User: The target is the putative pre-16S rRNA nuclease from Bacillus mycoides, and the binder is a 75-residue minibinder.

Target sequence: MRILGLDVGTKTVGVAMSDEMGWTAQGLETIRINEERGHFGFDRISELVKQYNVDKIVVGLPKNMNGTIGPRGEACQQFAENLRNLLQLEVVMWDERLSTMAAERLLISADVSRKKRKQVIDKMAAVVILQGFLDSK

Starting design: MTAYDVMEQAIRRAVARRGTEETAALGLKAFSRHEERHGEDPSADEIFEAYLFGLRLTKRLQRERAARRARRLHQ

A model of the two together, with the target as the first chain:
């Protein structure tokens, strides 16, 4: 089972891919997009789904500190719905705070500085999202 | 001995007695302490690679241990 993980931003979509067994995530690529101009990268995601025989897509769901869904989260939900309709695949939303918190705890225990922790998490957001989903199963 | 060697050793010692997250954290901590002792300041990219390596190794070792236990139950 191949699972694709997406970190949907306004200028990029970070892409992660699971191994065939669905155990570990690794980074695949970063798609350049332009949300304001309506360029969401769906064609490229479709190509990746076909190339790797993807069975499921996980999209990160950003939430406010209080756990509610803000405008960024609503945009990600709409992105996922559009993907669902376009590709006819299961698309699951995953609260990225849980994956980020787990990654943060691990980096803190490894004595990584706060600035460097932020850089690592921002750089690997799609991987962190997908790995958190895989670990929940 | 490299930082990766030290990380792998820490993971191999911990994997039998601890869960995935704790084992991987111990590995990355060993990596970071080794770099610090040698005056290194690993980049975000290097820490990212070490983090992934540790998780993959931990999960691989956990799978291997589970398979060994399953074979013993059939003997």

How does this design sit on the target?

Reply: It uses two helices and the loop between them. Helix 2 lays A25, L28 and K29 against the target's L106, S109 and A110. In the loop, D41 and the backbone of P42 hold the target's K116. Helix 3 sets I47, F48 and Y51 on a largely hydrophobic surface that includes the target's V112, V120, M124 and V127, then runs on to the target's loop at W23 and T24. All structures and outcomes here are computed predictions, and none has been measured.

Each trial is compared with the reference, meaning the best design so far. Mutations always refer to the binder.

User: What does R56Y do, on helix 3?

Reply: It is predicted to be harmless, leaving the reference unchanged. Arginine rests on the target's T24, while tyrosine reaches both T24 and its neighbor W23. That wider contact brings no net gain, and elsewhere the binder's Y51 loses the target's M124.

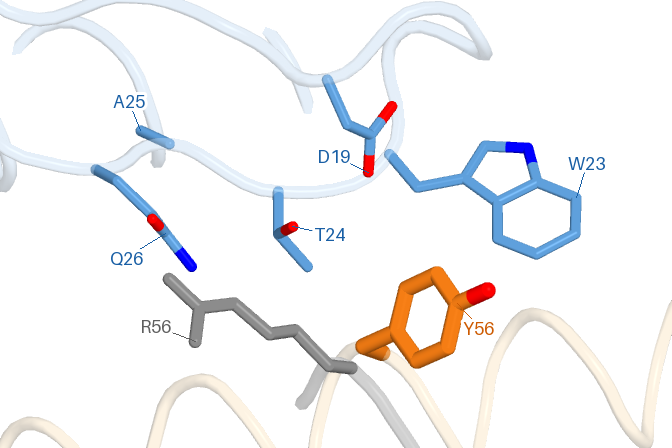
R56Y is shown with the old side chain in gray, the new one in orange, and target residues including W23, T24 and Q26 in blue. These views use one predicted model apiece and draw its polar contacts as dashes; some don't hold up in repeat predictions, and the text doesn't count them.

User: And a larger ring, R56W?

Reply: This too is predicted to be harmless, and it is not kept. Tryptophan lies against the target's T24 as arginine does. The binder's F48 and L52 pick up hydrophobic contacts, while its Y51 again leaves the target's M124.

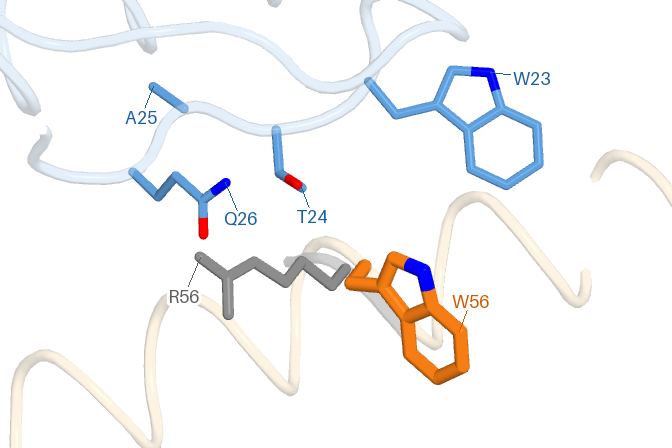
R56W is shown beside target residues W23, T24, A25 and Q26.

User: How does F48M fare, earlier in that helix?

Reply: The swap is predicted to be harmless, with no advantage, so phenylalanine stays. The ring covers the target's M124 and V127, whereas methionine keeps only M124. A flexible hydrophobic side chain seems to be enough here.

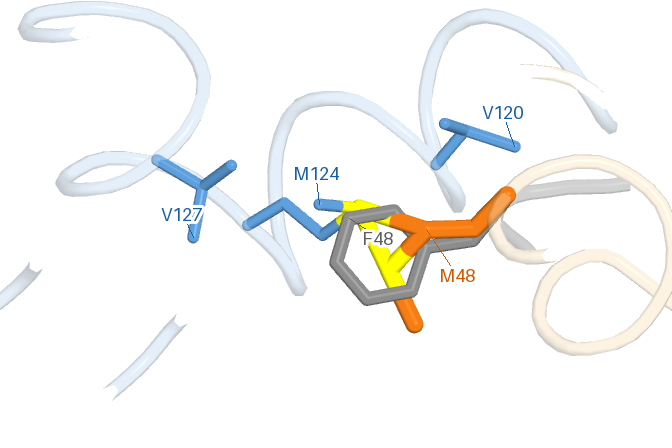
F48M appears with target residues V120, M124 and V127.

User: What about L52Q, one turn along?

Reply: L52Q is predicted to be very helpful, and this design becomes the reference. Leucine only grazes the target's A25 and V127, but glutamine settles against Q26 on a target strand. A strand can expose polar backbone groups, so an amide plausibly suits this spot better than a hydrocarbon does.

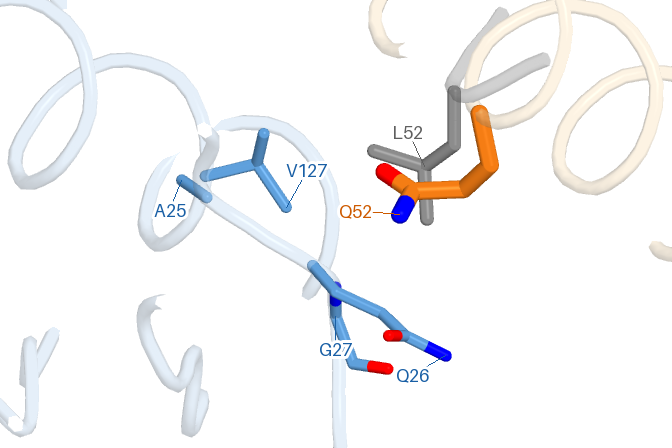
L52Q is drawn among target residues A25, Q26, G27 and V127.

User: What if that position then takes Q52V?

Reply: That is predicted to be harmful, so glutamine remains. Valine gives up the target's Q26 and finds no consistent partner. It is short and nonpolar, which fits the idea that this position needs both reach and a polar tip.

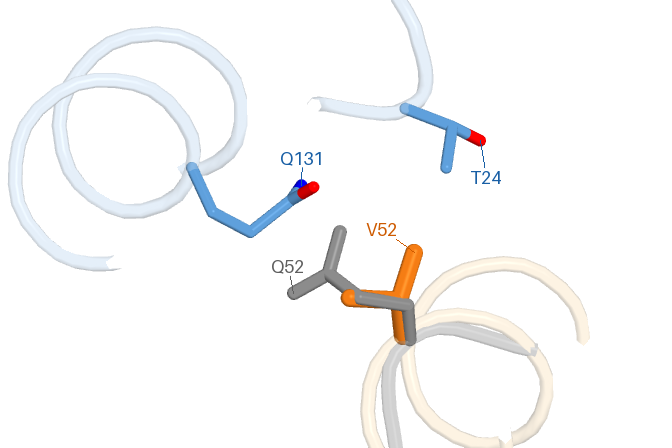
Q52V is shown near target residues T24 and Q131, with the old binder overlaid on the new pose.

User: What happens with E21F+L55G, one mutation on each contacting helix?

Reply: Together they are predicted to be harmless, and neither is carried forward. In the reference, the binder's E21 lies on the target's A102, and phenylalanine extends that contact to R105 and L106. Glycine surrenders leucine's hold on the target's T24 and Q131. Hydrogen bonds also form to the target's Q26 and G27, while the binder's A25 and L28 leave the target's L106. Gains and losses may cancel, but the pair cannot show what either mutation does alone.

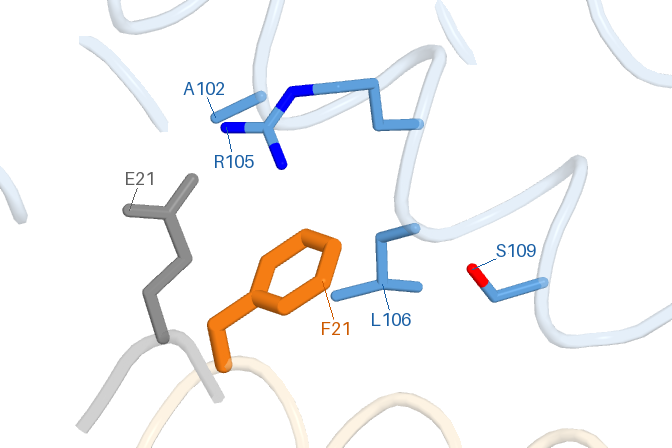
E21F is shown with target residues A102, R105, L106 and S109.

User: And L55F by itself?

Reply: It is predicted to be harmful. Leucine spans the target's T24 and Q131, while phenylalanine retains only Q131, and the binder's L28 slips off the target's L106. The ring may fit this space poorly, and leucine stays.

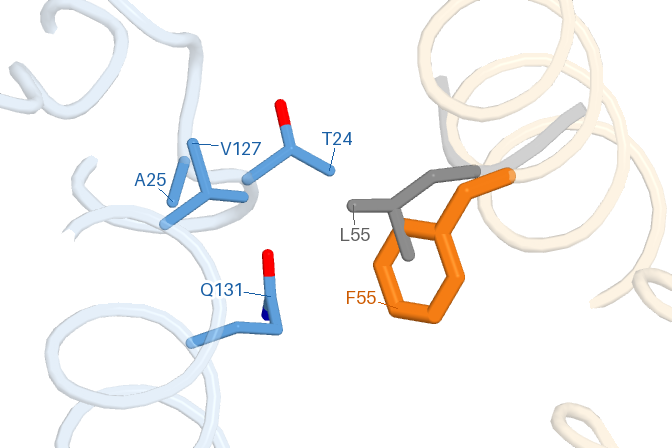
L55F appears beside target residues T24, A25, V127 and Q131.

User: Further along helix 3, what does R63P do?

Reply: Proline there is predicted to be harmful and is dropped. Arginine lies against the target's W23, a contact that proline does not maintain. Proline also lacks the backbone NH that a helix uses for hydrogen bonding, so local distortion may add to the cost.

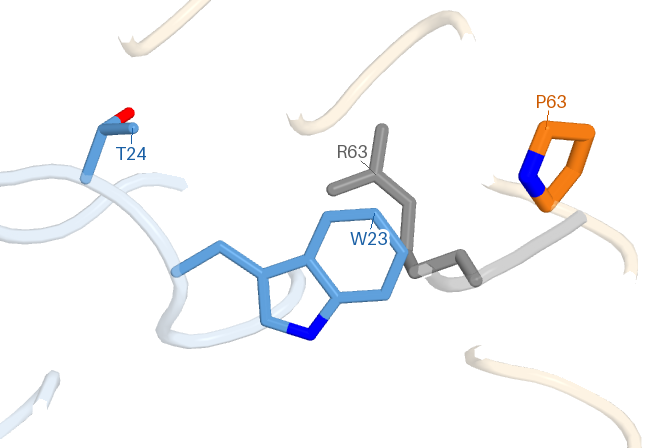
R63P is drawn next to target residues W23 and T24.

User: How about proline in the loop, D41P?

Reply: D41P is also predicted to be harmful. Aspartate forms a salt bridge with the target's K116, which proline merely brushes. Losing that charge pair is the likely cost, despite a new hydrogen bond from the binder's R56 to the target's Q26. Aspartate is retained.

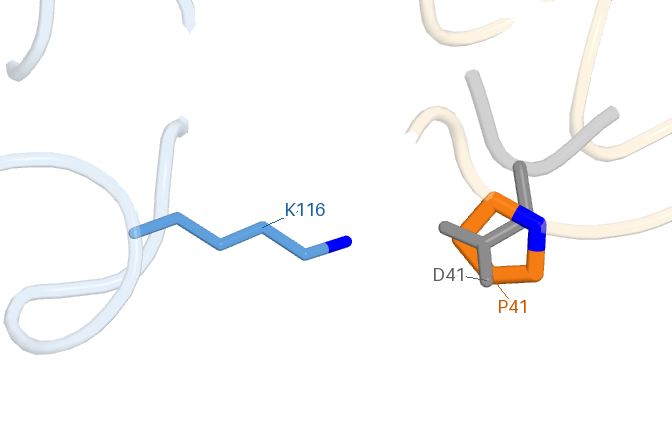
D41P is shown with the target's K116.

User: What comes of I47K, on helix 3?

Reply: It is predicted to be very harmful, so the reference stands. Isoleucine nestles against the target's V112 and K116. With lysine, the binder cannot be placed reliably, so its contacts are uncertain. A reasonable inference is that a positive charge is unwelcome on a hydrophobic patch beside another lysine.

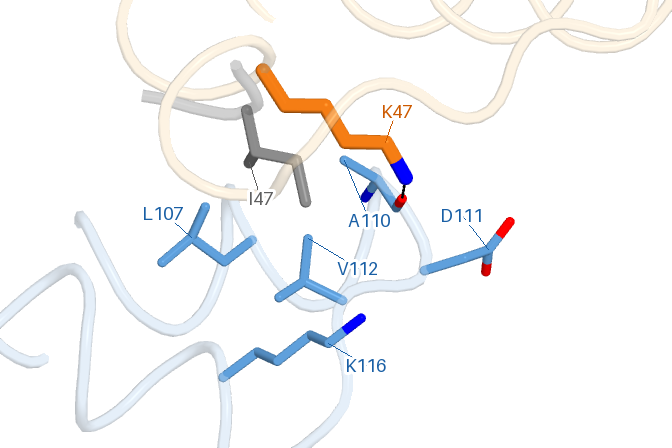
I47K is drawn with target residues including L107, V112 and K116.

User: Back at position 55, what does L55I give?

Reply: Even this isomer is predicted to be harmful, and it is set aside. Isoleucine scarcely reaches the target's T24 and Q131, both of which leucine contacts. The binder's A44 gains packing, but its L28 and F48 each lose some. As with phenylalanine, shape seems to matter beyond hydrophobicity.

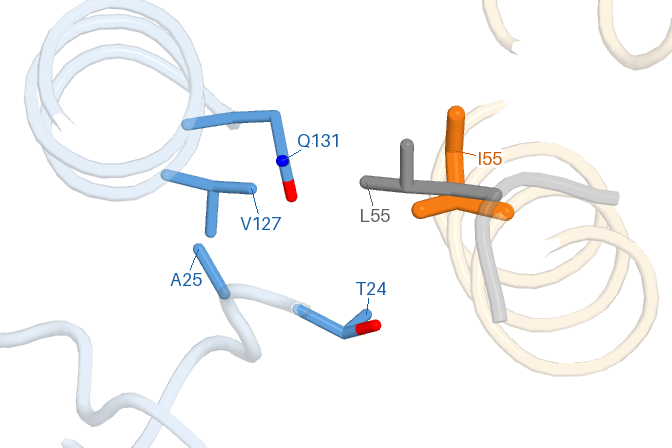
L55I is shown among target residues T24, A25, V127 and Q131.

User: And E21N, on helix 2?

Reply: E21N is predicted to be helpful and joins L52Q in the reference. Glutamate rests on the target's A102, whereas asparagine only skims A102 and L106, so the local contacts do not explain the gain. Farther away, the binder's Q52 gains a hydrogen bond to the backbone of the target's G27, which may reflect a small change in seating.

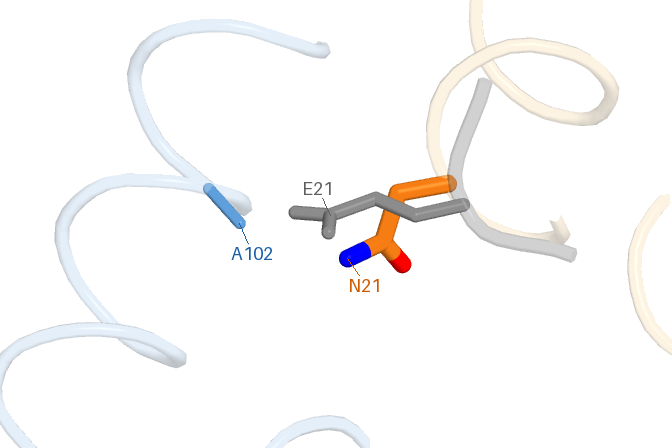
E21N appears beside the target's A102.

User: What about A24I, a turn further on?

Reply: This mutation is predicted to be helpful and is carried forward. Alanine hardly reaches the target's L106, while isoleucine sits against it, as the binder's N21 now does too. Better cover of that leucine probably outweighs the lost hydrogen bond between the binder's S32 and the backbone of the target's A110.

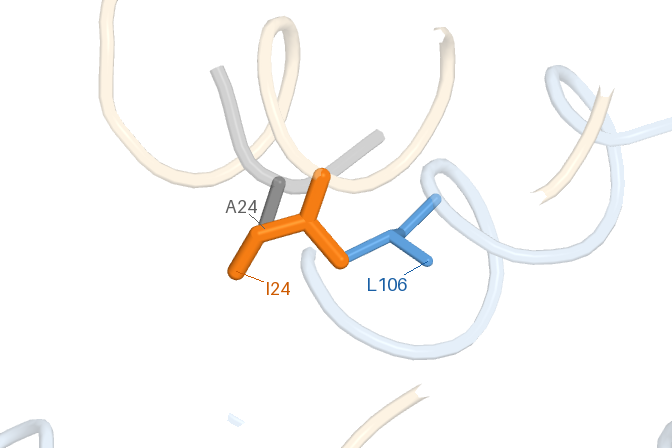
A24I is drawn with the target's L106.

User: How does K29M do on the same helix?

Reply: It is predicted to be harmless, without displacing the reference. Lysine and methionine both lean on the target's A110, suggesting that this contact depends on the nonpolar stretch of the side chain. An added hydrogen bond from the binder's R63 to the target's T24 makes no evident difference.

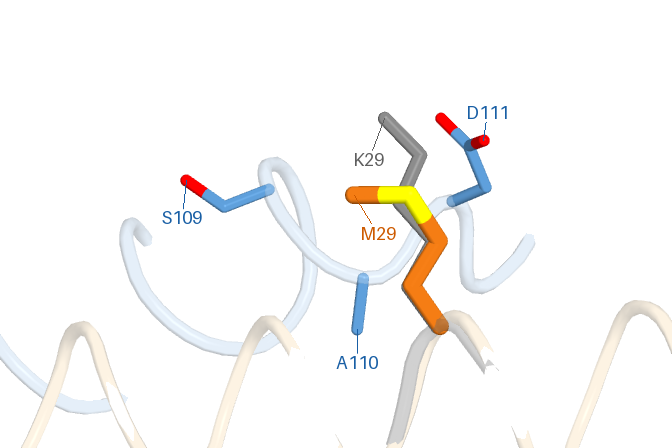
K29M is shown near target residues S109, A110 and D111.

User: What is the result of N21L+A25W?

Reply: The pair is predicted to be harmful and is not kept. The binder's N21 and A25 both contact the target's L106. Afterwards leucine only grazes it, and tryptophan lies on the target's S109 instead. The binder's L28 shifts from the target's A110 to L106, and its K29 also loses A110, although its S32 regains the backbone hydrogen bond. The bulky ring may displace helix 2, but neither mutation can be blamed alone.

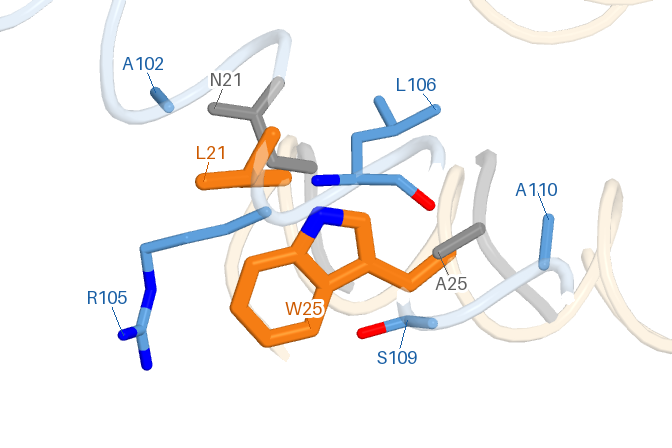
N21L+A25W is shown with target residues A102, R105, L106, S109 and A110.

User: What does reversing a charge with R56E do?

Reply: The reversal is predicted to be harmless, and the reference holds. By now arginine makes only glancing contact with the target's T24 and Q26, and glutamate just brushes T24, so charge appears to matter little here. Elsewhere, the binder's K29 gains a salt bridge to the target's D111, while its Q52 loses the bond to the target's G27.

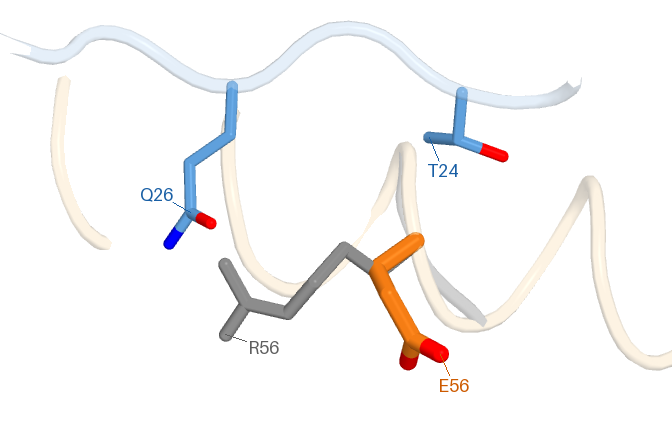
R56E appears with target residues T24 and Q26.

User: And S32L+R56I?

Reply: This combination is predicted to be helpful and becomes the reference. On helix 2, a serine that hardly meets the target's A110 gives way to a leucine resting on the target's V112. On helix 3, isoleucine sits against the target's Q26, which arginine only skimmed. The binder's K29 also pairs with the target's D111, and its A44 and D45 close onto the target's K123. Both mutations replace marginal contacts with nonpolar packing, a plausible source of the gain, though their shares cannot be separated.

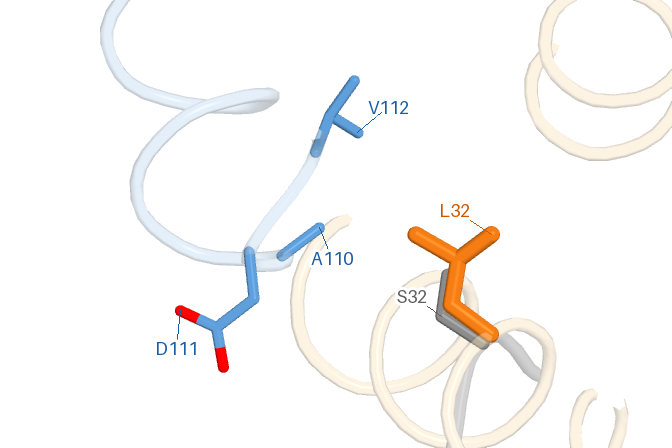
S32L is drawn beside target residues A110, D111 and V112.

User: Which design is best overall?

Reply: It is the one carrying E21N+A24I+S32L+L52Q+R56I, which is predicted to be far better than the start and has a confidently modelled interface.

Final design: MTAYDVMEQAIRRAVARRGTNETIALGLKAFLRHEERHGEDPSADEIFEAYQFGLILTKRLQRERAARRARRLHQ

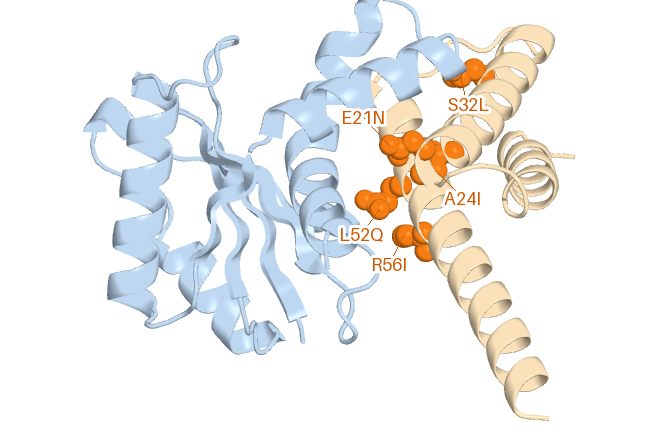
The whole final complex shows the target in pale blue and the binder in pale orange, with side chains that differ from the start as orange spheres.

User: So what does this target want from a binder?

Reply: The predictions favor a hydrophobic center with well-placed polar groups around it. The binder's I47, F48 and Y51 cover the target's V112, V120, M124 and V127, with methionine tolerated at position 48. On helix 2, they favor isoleucine at 24 against the target's L106, and asparagine over glutamate at 21. Leucine at 32 and isoleucine at 56 are favored as a pair, although 56 accepts quite varied side chains.

The clearest polar preference is glutamine at 52, which in the final model hydrogen-bonds to the backbone of the target's A25 and G27. Salt bridges link the binder's K29, D41, D45 and K59 to the target's D111, K116, K123 and D135, respectively. Toward the end of helix 3, leucine at 55 fits between the target's T24 and Q131, and arginine at 63 covers the target's W23.

Above all, the predictions argue against lysine at 47. They also disfavor leucine or valine at 52, phenylalanine or isoleucine at 55, proline at 41 or 63, and leucine at 21 combined with tryptophan at 25.